# A nanobody against uracil-DNA glycosylase

The nanobody covers a helical stretch of its target, uracil-DNA glycosylase, along with nearby loops. This surface presents a glycine, leucines and tyrosines, bordered by charged and polar side chains.

Target sequence: MECENLKKCPFYNDKMDIESGLGQLYKRRYCEGDKTQCARYKVFQTLGREFVPVDLYPNMHERAKKIIEQNK

Starting nanobody: QVQLQESGGGLVQPGGSLRLSCAASGFTFSDYYFSWVRQAPGEGREWVSSIGLSPRETYYADSVKGRFTIARDNVKNTLYLLMDSLKSDDTAVYYCARHDPYTTDTSWGQGTQVTVSS

The two are predicted to dock like this:
Amino acid sequence: MECENLKKCPFYNDKMDIESGLGQLYKRRYCEGDKTQCARYKVFQTLGREFVPVDLYPNMHERAKKIIEQNK
Amino acid sequence: QVQLQESGGGLVQPGGSLRLSCAASGFTFSDYYFSWVRQAPGEGREWVSSIGLSPRETYYADSVKGRFTIARDNVKNTLYLLMDSLKSDDTAVYYCARHDPYTTDTSWGQGTQVTVSS
């Protein structure tokens, strides 16, 4: 299920520091595959865009959980 | 010490085939993601293909899809790139890259030259 936030997502648009091979793997797995497993998407859906850190990568599940818990 | 050593490059005619290998040591091979990334003279690096922990989770750049196959052998600790239907545009140094799925750190091999000459 493709993510609806791709146009403005800094990860998808290569604005975050990551090697291209790993970046492409995460784009295919999360952005174009299953958005519900993306750490960025989880924070966005729960708290809104302003709570998504600029350095939160899609695989950072525990960090997303902490952000959500600390801001509910 | 993390070691990644590419081999299998060489000179090949258009339409030919090559198999690149990346022999790995110094870490638990099955815990990491891998990619092939290539660089032609005077160009930036270009992503070619990636593989997840499962050998079935594979991804390809559009320019190589249908011609190249990435594979991993978790018993032999070796990553492969099977290249078919080679074109002059495939001429580059090919690097294997190991990605840590948790830290996003990447380790690189030394590269192997592939030259496709008409």

All structures and effects on binding here are computed predictions, not measurements. Numbering is sequential along each chain, and each step makes a replacement in the incumbent, the best design so far.

## CDR3 and the target's L22

Problem 1. Is T104Q a predicted upgrade over the starting design?

Solution. No, it is a large downgrade. Binder T104 rests against target L22, whereas the glutamine variant has no reliable binding pose. The longer side chain may not fit the loop as it stands.

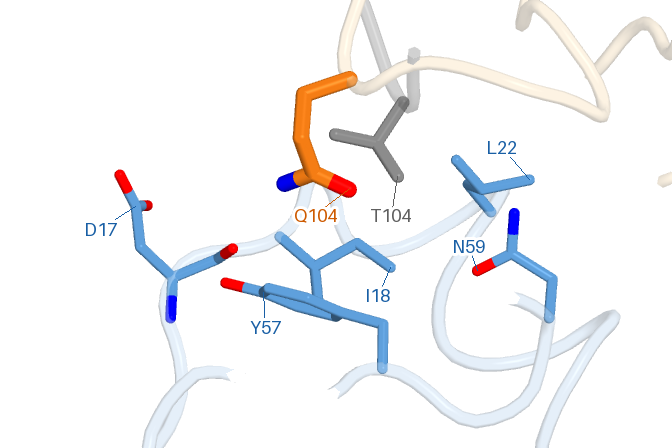
T104Q is overlaid on the earlier pose, with the old side chain gray, the new one orange, and target residues including I18, L22 and N59 blue. The close-ups each come from a single predicted structure, whose polar contacts are dashed; some don't hold up in repeat predictions, and the text doesn't count them.

Problem 2. Is predicted binding gained or reduced with D100S?

Solution. Gained, and this variant becomes the incumbent. Binder D100 only grazes target L22, and serine grazes L22 and Y26. Elsewhere, binder T104 gains contact with target I18, binder P101 loses its backbone hydrogen bond to target Y26, and binder K65 approaches the similarly charged target R28. These mixed changes offer no simple explanation, but a small, neutral residue may let CDR3 settle better.

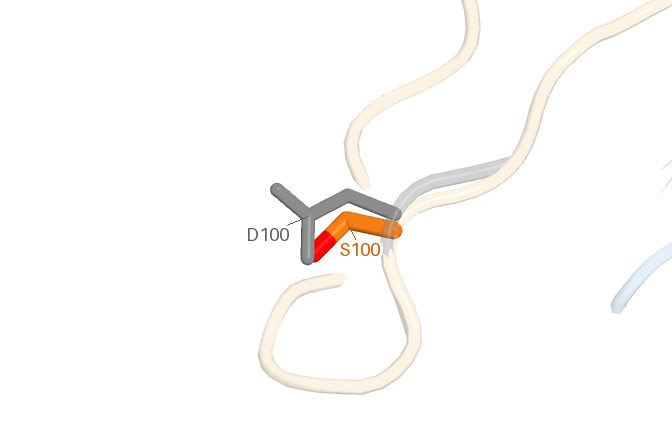
D100S is shown with no target residue close enough to draw.

Problem 3. Is H99A predicted to improve on the incumbent?

Solution. No, it is a major setback. Binder H99 lies against target E19, G21 and L22 and hydrogen-bonds to the L22 backbone. Alanine offers neither the ring nor its bonding nitrogens, which probably explains why no convincing complex emerges.

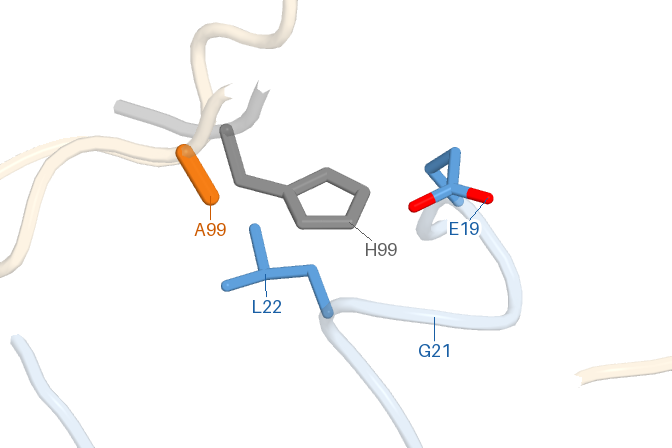
H99A is shown beside target E19, G21 and L22.

## CDR1 and CDR3 around the helix

Problem 4. Would the Y33K variant be expected to lose grip on the target?

Solution. Yes, its grip would loosen greatly. Binder Y33 contacts target L22, L25, Y26 and R29 and hydrogen-bonds to R29. With lysine the pose is uncertain, plausibly because the leucines lose their aromatic partner and a positive charge arrives near the arginine.

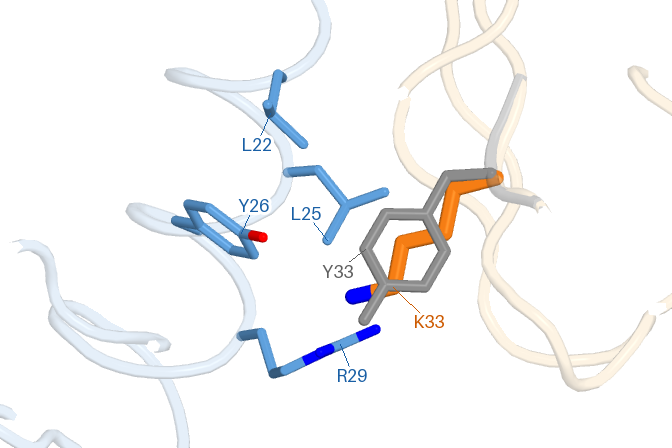
Y33K is overlaid on the earlier pose beside target L22, L25, Y26 and R29.

Problem 5. Is F34Y a predicted gain-of-affinity replacement?

Solution. No, computed affinity is about unchanged, so F34 stays. Neither side chain touches the target consistently, which may explain why the added hydroxyl matters little. Binder K65 is no longer close to target R28, without evident benefit.

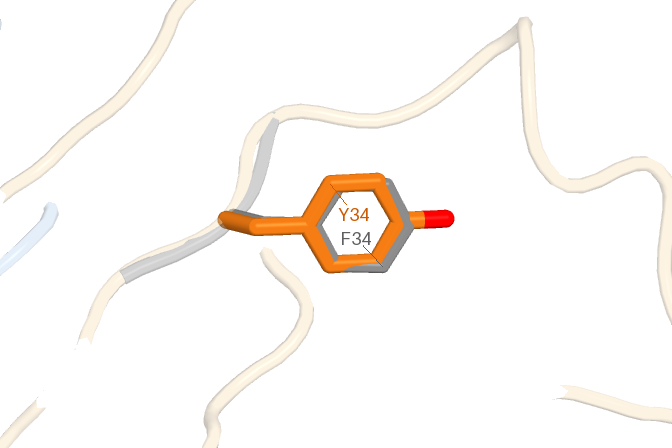
F34Y is shown with no target residue close enough to draw.

Problem 6. Is S100M a predicted upgrade over the incumbent?

Solution. No, it is a steep downgrade. Binder S100 brushes target L22 and Y26, while methionine brushes only Y26, and binder S35 gains contact with target G21. These contacts do not explain the loss, though extra bulk may strain the loop.

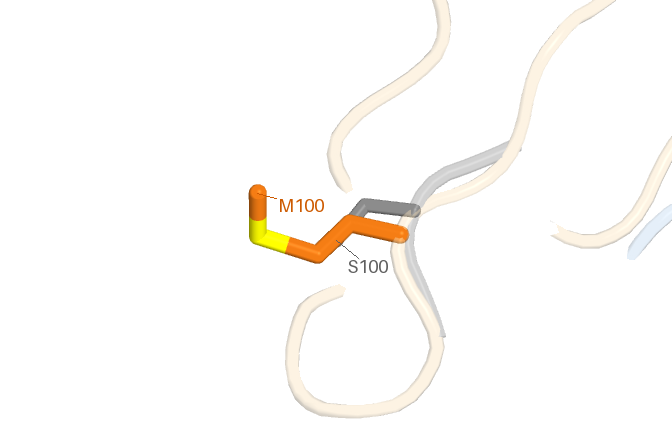
S100M is shown with no target residue close enough to draw.

## CDR2 and the target's arginines

Problem 7. Is modelled binding gained or reduced with Y59Q?

Solution. Sharply reduced. Binder Y59 lies against target L25, R28 and R29, while the glutamine variant cannot be placed reliably. A broad ring probably covers the leucine and the arginine stems better than a flexible amide does.

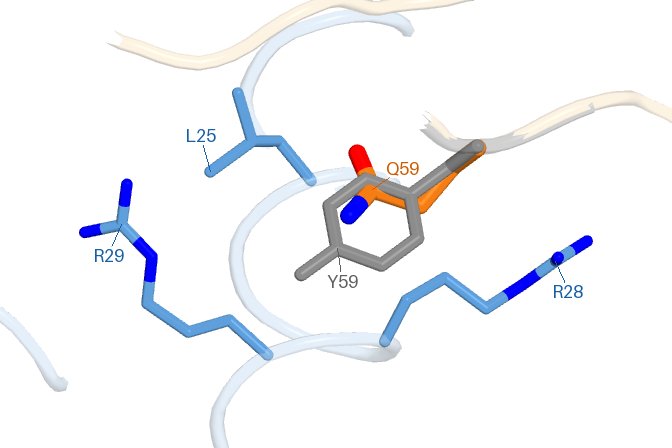
Y59Q is overlaid on the earlier pose beside target L25, R28 and R29.

Problem 8. Is Y59E predicted to be an improvement?

Solution. No, it falls far behind. Glutamate could in principle pair with target R28 or R29, yet no dependable pose results. Opposite charge apparently cannot replace the tyrosine's packing.

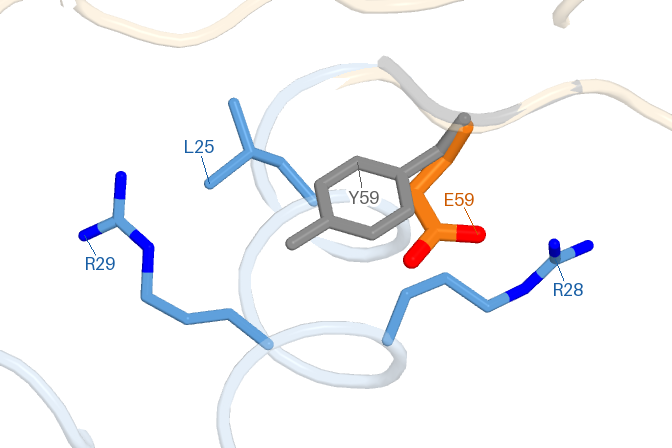
Y59E is overlaid on the earlier pose beside target L25, R28 and R29.

## The target's helix and neighbouring loop

Problem 9. With S100 in place, would T104Q be expected to loosen the binder's grip?

Solution. No, its predicted grip tightens, and the incumbent becomes D100S+T104Q. Binder T104 touches target I18 and Y57. Glutamine instead lies against target Y26 and Y57 and hydrogen-bonds to Y26 and N59, partners that suit its longer reach and amide tip. Only D100S separates this step from step 1, so the effect of T104Q depends on binder position 100.

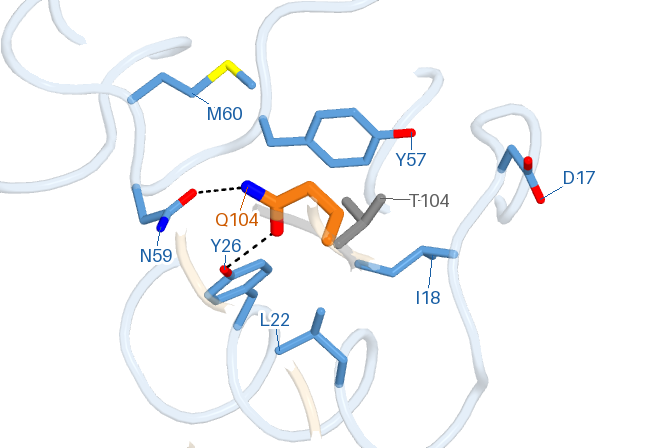
T104Q is shown among target residues including I18, Y26, Y57 and N59.

Problem 10. Does S35T raise predicted affinity?

Solution. No, it lowers it greatly. Binder S35 lightly touches target G21 and L22, and threonine leaves the pose unresolved. There may be no room for another methyl group so near the helix.

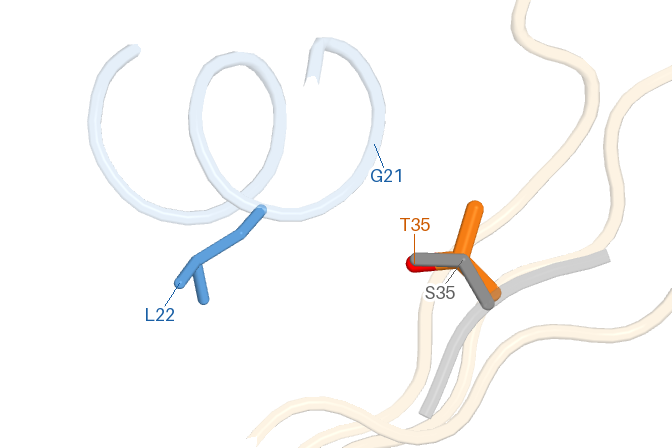
S35T is shown beside target G21 and L22.

Problem 11. Is Y59F a predicted upgrade?

Solution. No, it is a large downgrade. Phenylalanine keeps the ring that meets target L25, R28 and R29, yet gives no trustworthy pose. Together with steps 7 and 8, this suggests that both ring and hydroxyl matter, although the contacts reveal no role for the hydroxyl.

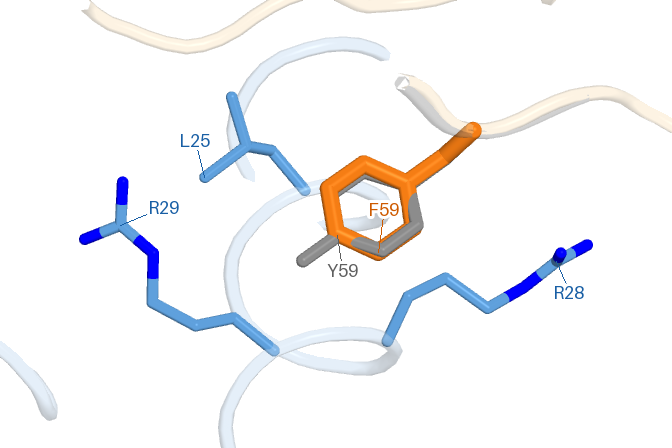
Y59F is overlaid on the earlier pose beside target L25, R28 and R29.

Problem 12. Is computed binding gained or reduced with Q104P?

Solution. Heavily reduced. Proline cannot reproduce the hydrogen bonds from binder Q104 to target Y26 and N59, and its rigid ring may distort CDR3. The variant has no well-defined placement.

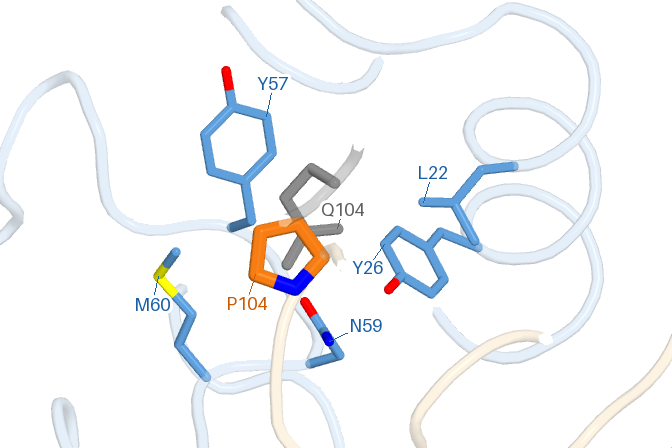
Q104P is shown among target residues including Y26, Y57 and N59.

## CDR2 along the helix

Problem 13. Is G52R predicted to improve on the incumbent?

Solution. No, it is far worse. Binder G52 just reaches target L25 and R29. Arginine yields no credible pose, perhaps because it adds bulk and positive charge beside that target arginine.

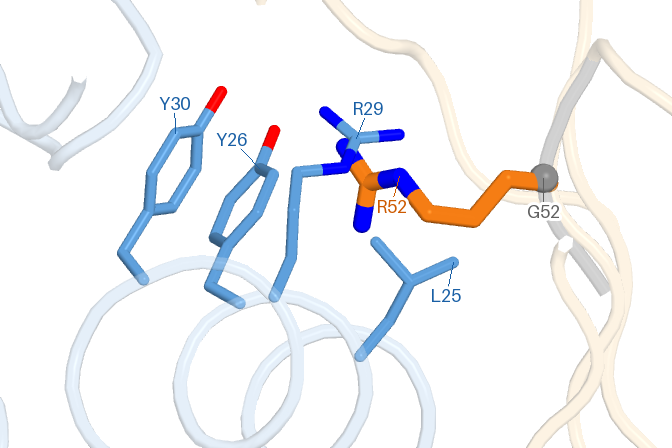
G52R is overlaid on the earlier pose beside target L25, Y26, R29 and Y30.

Problem 14. Would the E57P variant be expected to lose grip?

Solution. Yes, severely. Binder E57 forms a salt bridge with target R29. Proline removes the charge and constrains the backbone, and either change could account for the variant's uncertain pose.

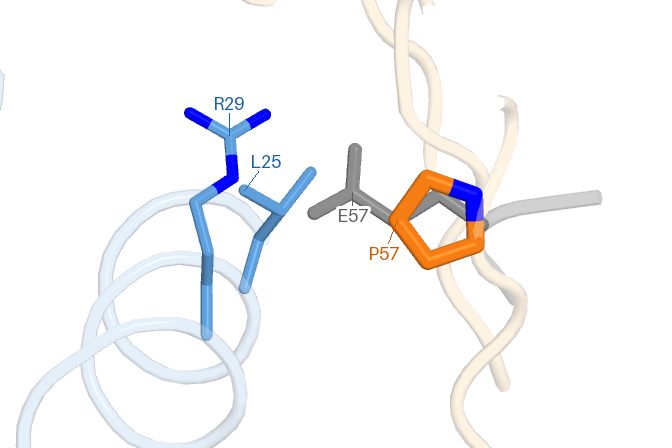
E57P is overlaid on the earlier pose beside target L25 and R29.

Problem 15. Is S50T a predicted gain-of-affinity replacement?

Solution. No, computed affinity drops steeply. Both serine and threonine hydrogen-bond to the backbone of target G21 and touch L25, but binder Y59 loses contact with target R29. The added methyl may displace its neighbours, though so small a contact change hardly explains the drop.

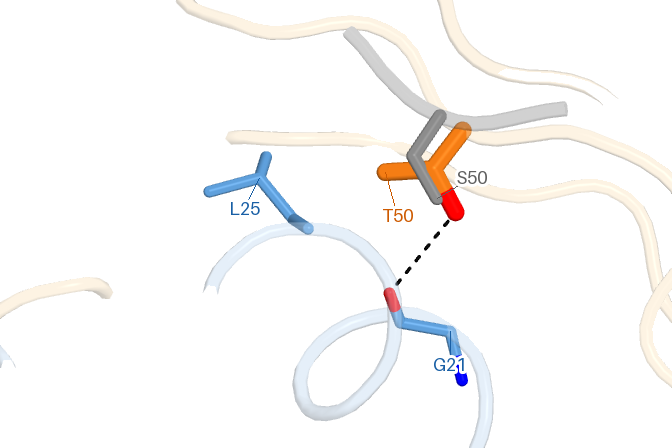
S50T is shown beside target G21 and L25.

## Across the three binding loops

Problem 16. Is Y33E a predicted upgrade?

Solution. No, it is a severe downgrade. Glutamate turns the hydrogen bond with target R29 into a salt bridge and still touches L25, but gives up L22 and Y26. Binder S50 loses its bond to target G21, and binder H99 loses contact with target E19 and G21, while binder T103 gains a backbone hydrogen bond to target N59. As with lysine, the missing ring seems costly.

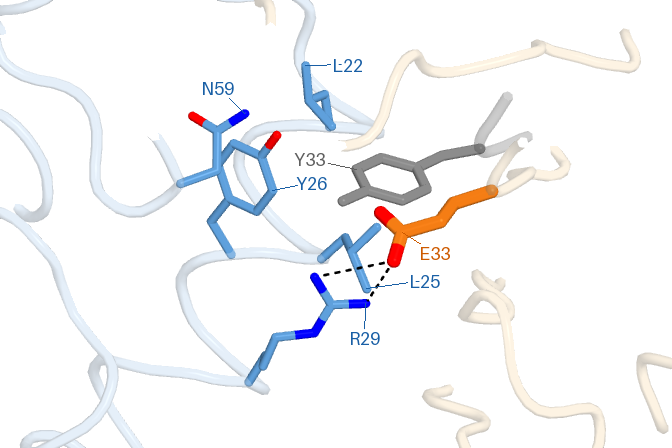
Y33E is shown beside target L22, L25, Y26, R29 and N59.

Problem 17. Is predicted binding gained or reduced with P101S?

Solution. Reduced, though less drastically than with Y33E. Both residues hydrogen-bond through their backbone to target N59, so the contacts do not explain the difference. Proline's rigidity may help hold CDR3 in shape.

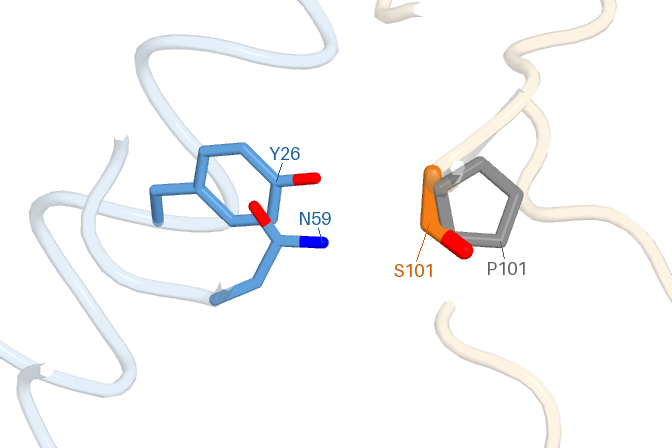
P101S is shown beside target Y26 and N59.

Problem 18. Is S35R predicted to be an improvement?

Solution. No, it is a major setback. Binder S35 skims target G21 and L22, whereas arginine gives no reliable complex. As with threonine, crowding is a likely cause.

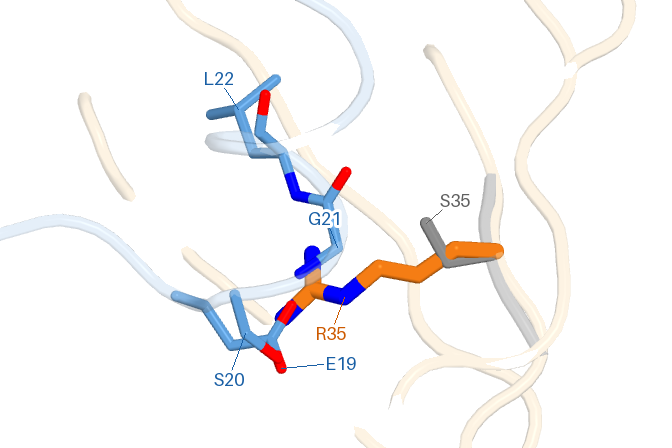
S35R is overlaid on the earlier pose beside target E19, S20, G21 and L22.

Problem 19. Would the E57Y variant be expected to lose grip?

Solution. Yes, by a wide margin. Tyrosine cannot supply the salt bridge from binder E57 to target R29, and the pose becomes doubtful. That proline fares similarly points to the lost negative charge.

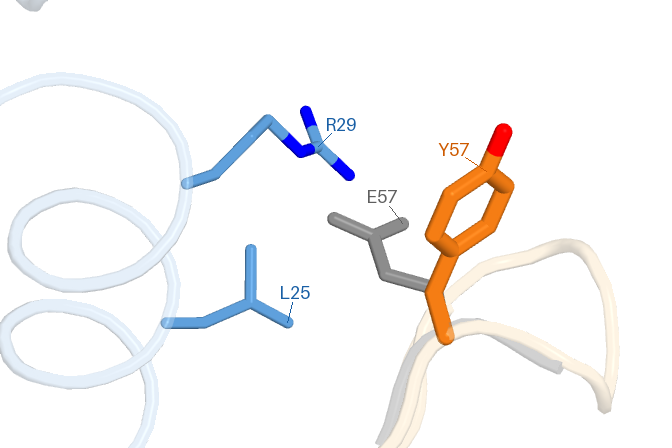
E57Y is overlaid on the earlier pose beside target L25 and R29.

## The whole interface

The best design is D100S+T104Q, which has a confidently modelled interface and is predicted to bind far better than the start.

Final nanobody: QVQLQESGGGLVQPGGSLRLSCAASGFTFSDYYFSWVRQAPGEGREWVSSIGLSPRETYYADSVKGRFTIARDNVKNTLYLLMDSLKSDDTAVYYCARHSPYTQDTSWGQGTQVTVSS

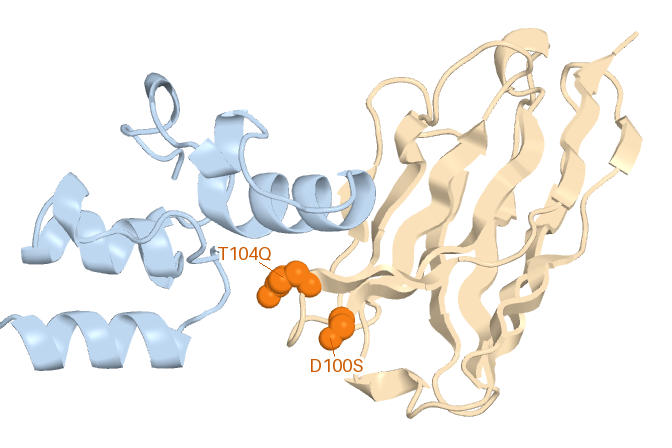
The final complex shows the target in pale blue and the binder in pale orange, with the D100S and T104Q side chains as orange spheres.

The predictions favor a binder that covers the target's helix with tyrosines at 33 and 59, reaches its backbone with S50 and H99, and offers E57 to target R29. In CDR3 they favor a small, neutral serine at 100, proline at 101 and, once S100 is present, glutamine at 104 to bond with target Y26 and N59. Binder W47, Y60, T106 and W108 also make contact but remain untested.

They disfavor extra bulk at binder positions 35, 50, 52 and 100, proline at 104, and loss of the negative charge at 57. They also argue against replacing binder Y33 or Y59, even with a glutamate whose charge complements the target's arginines.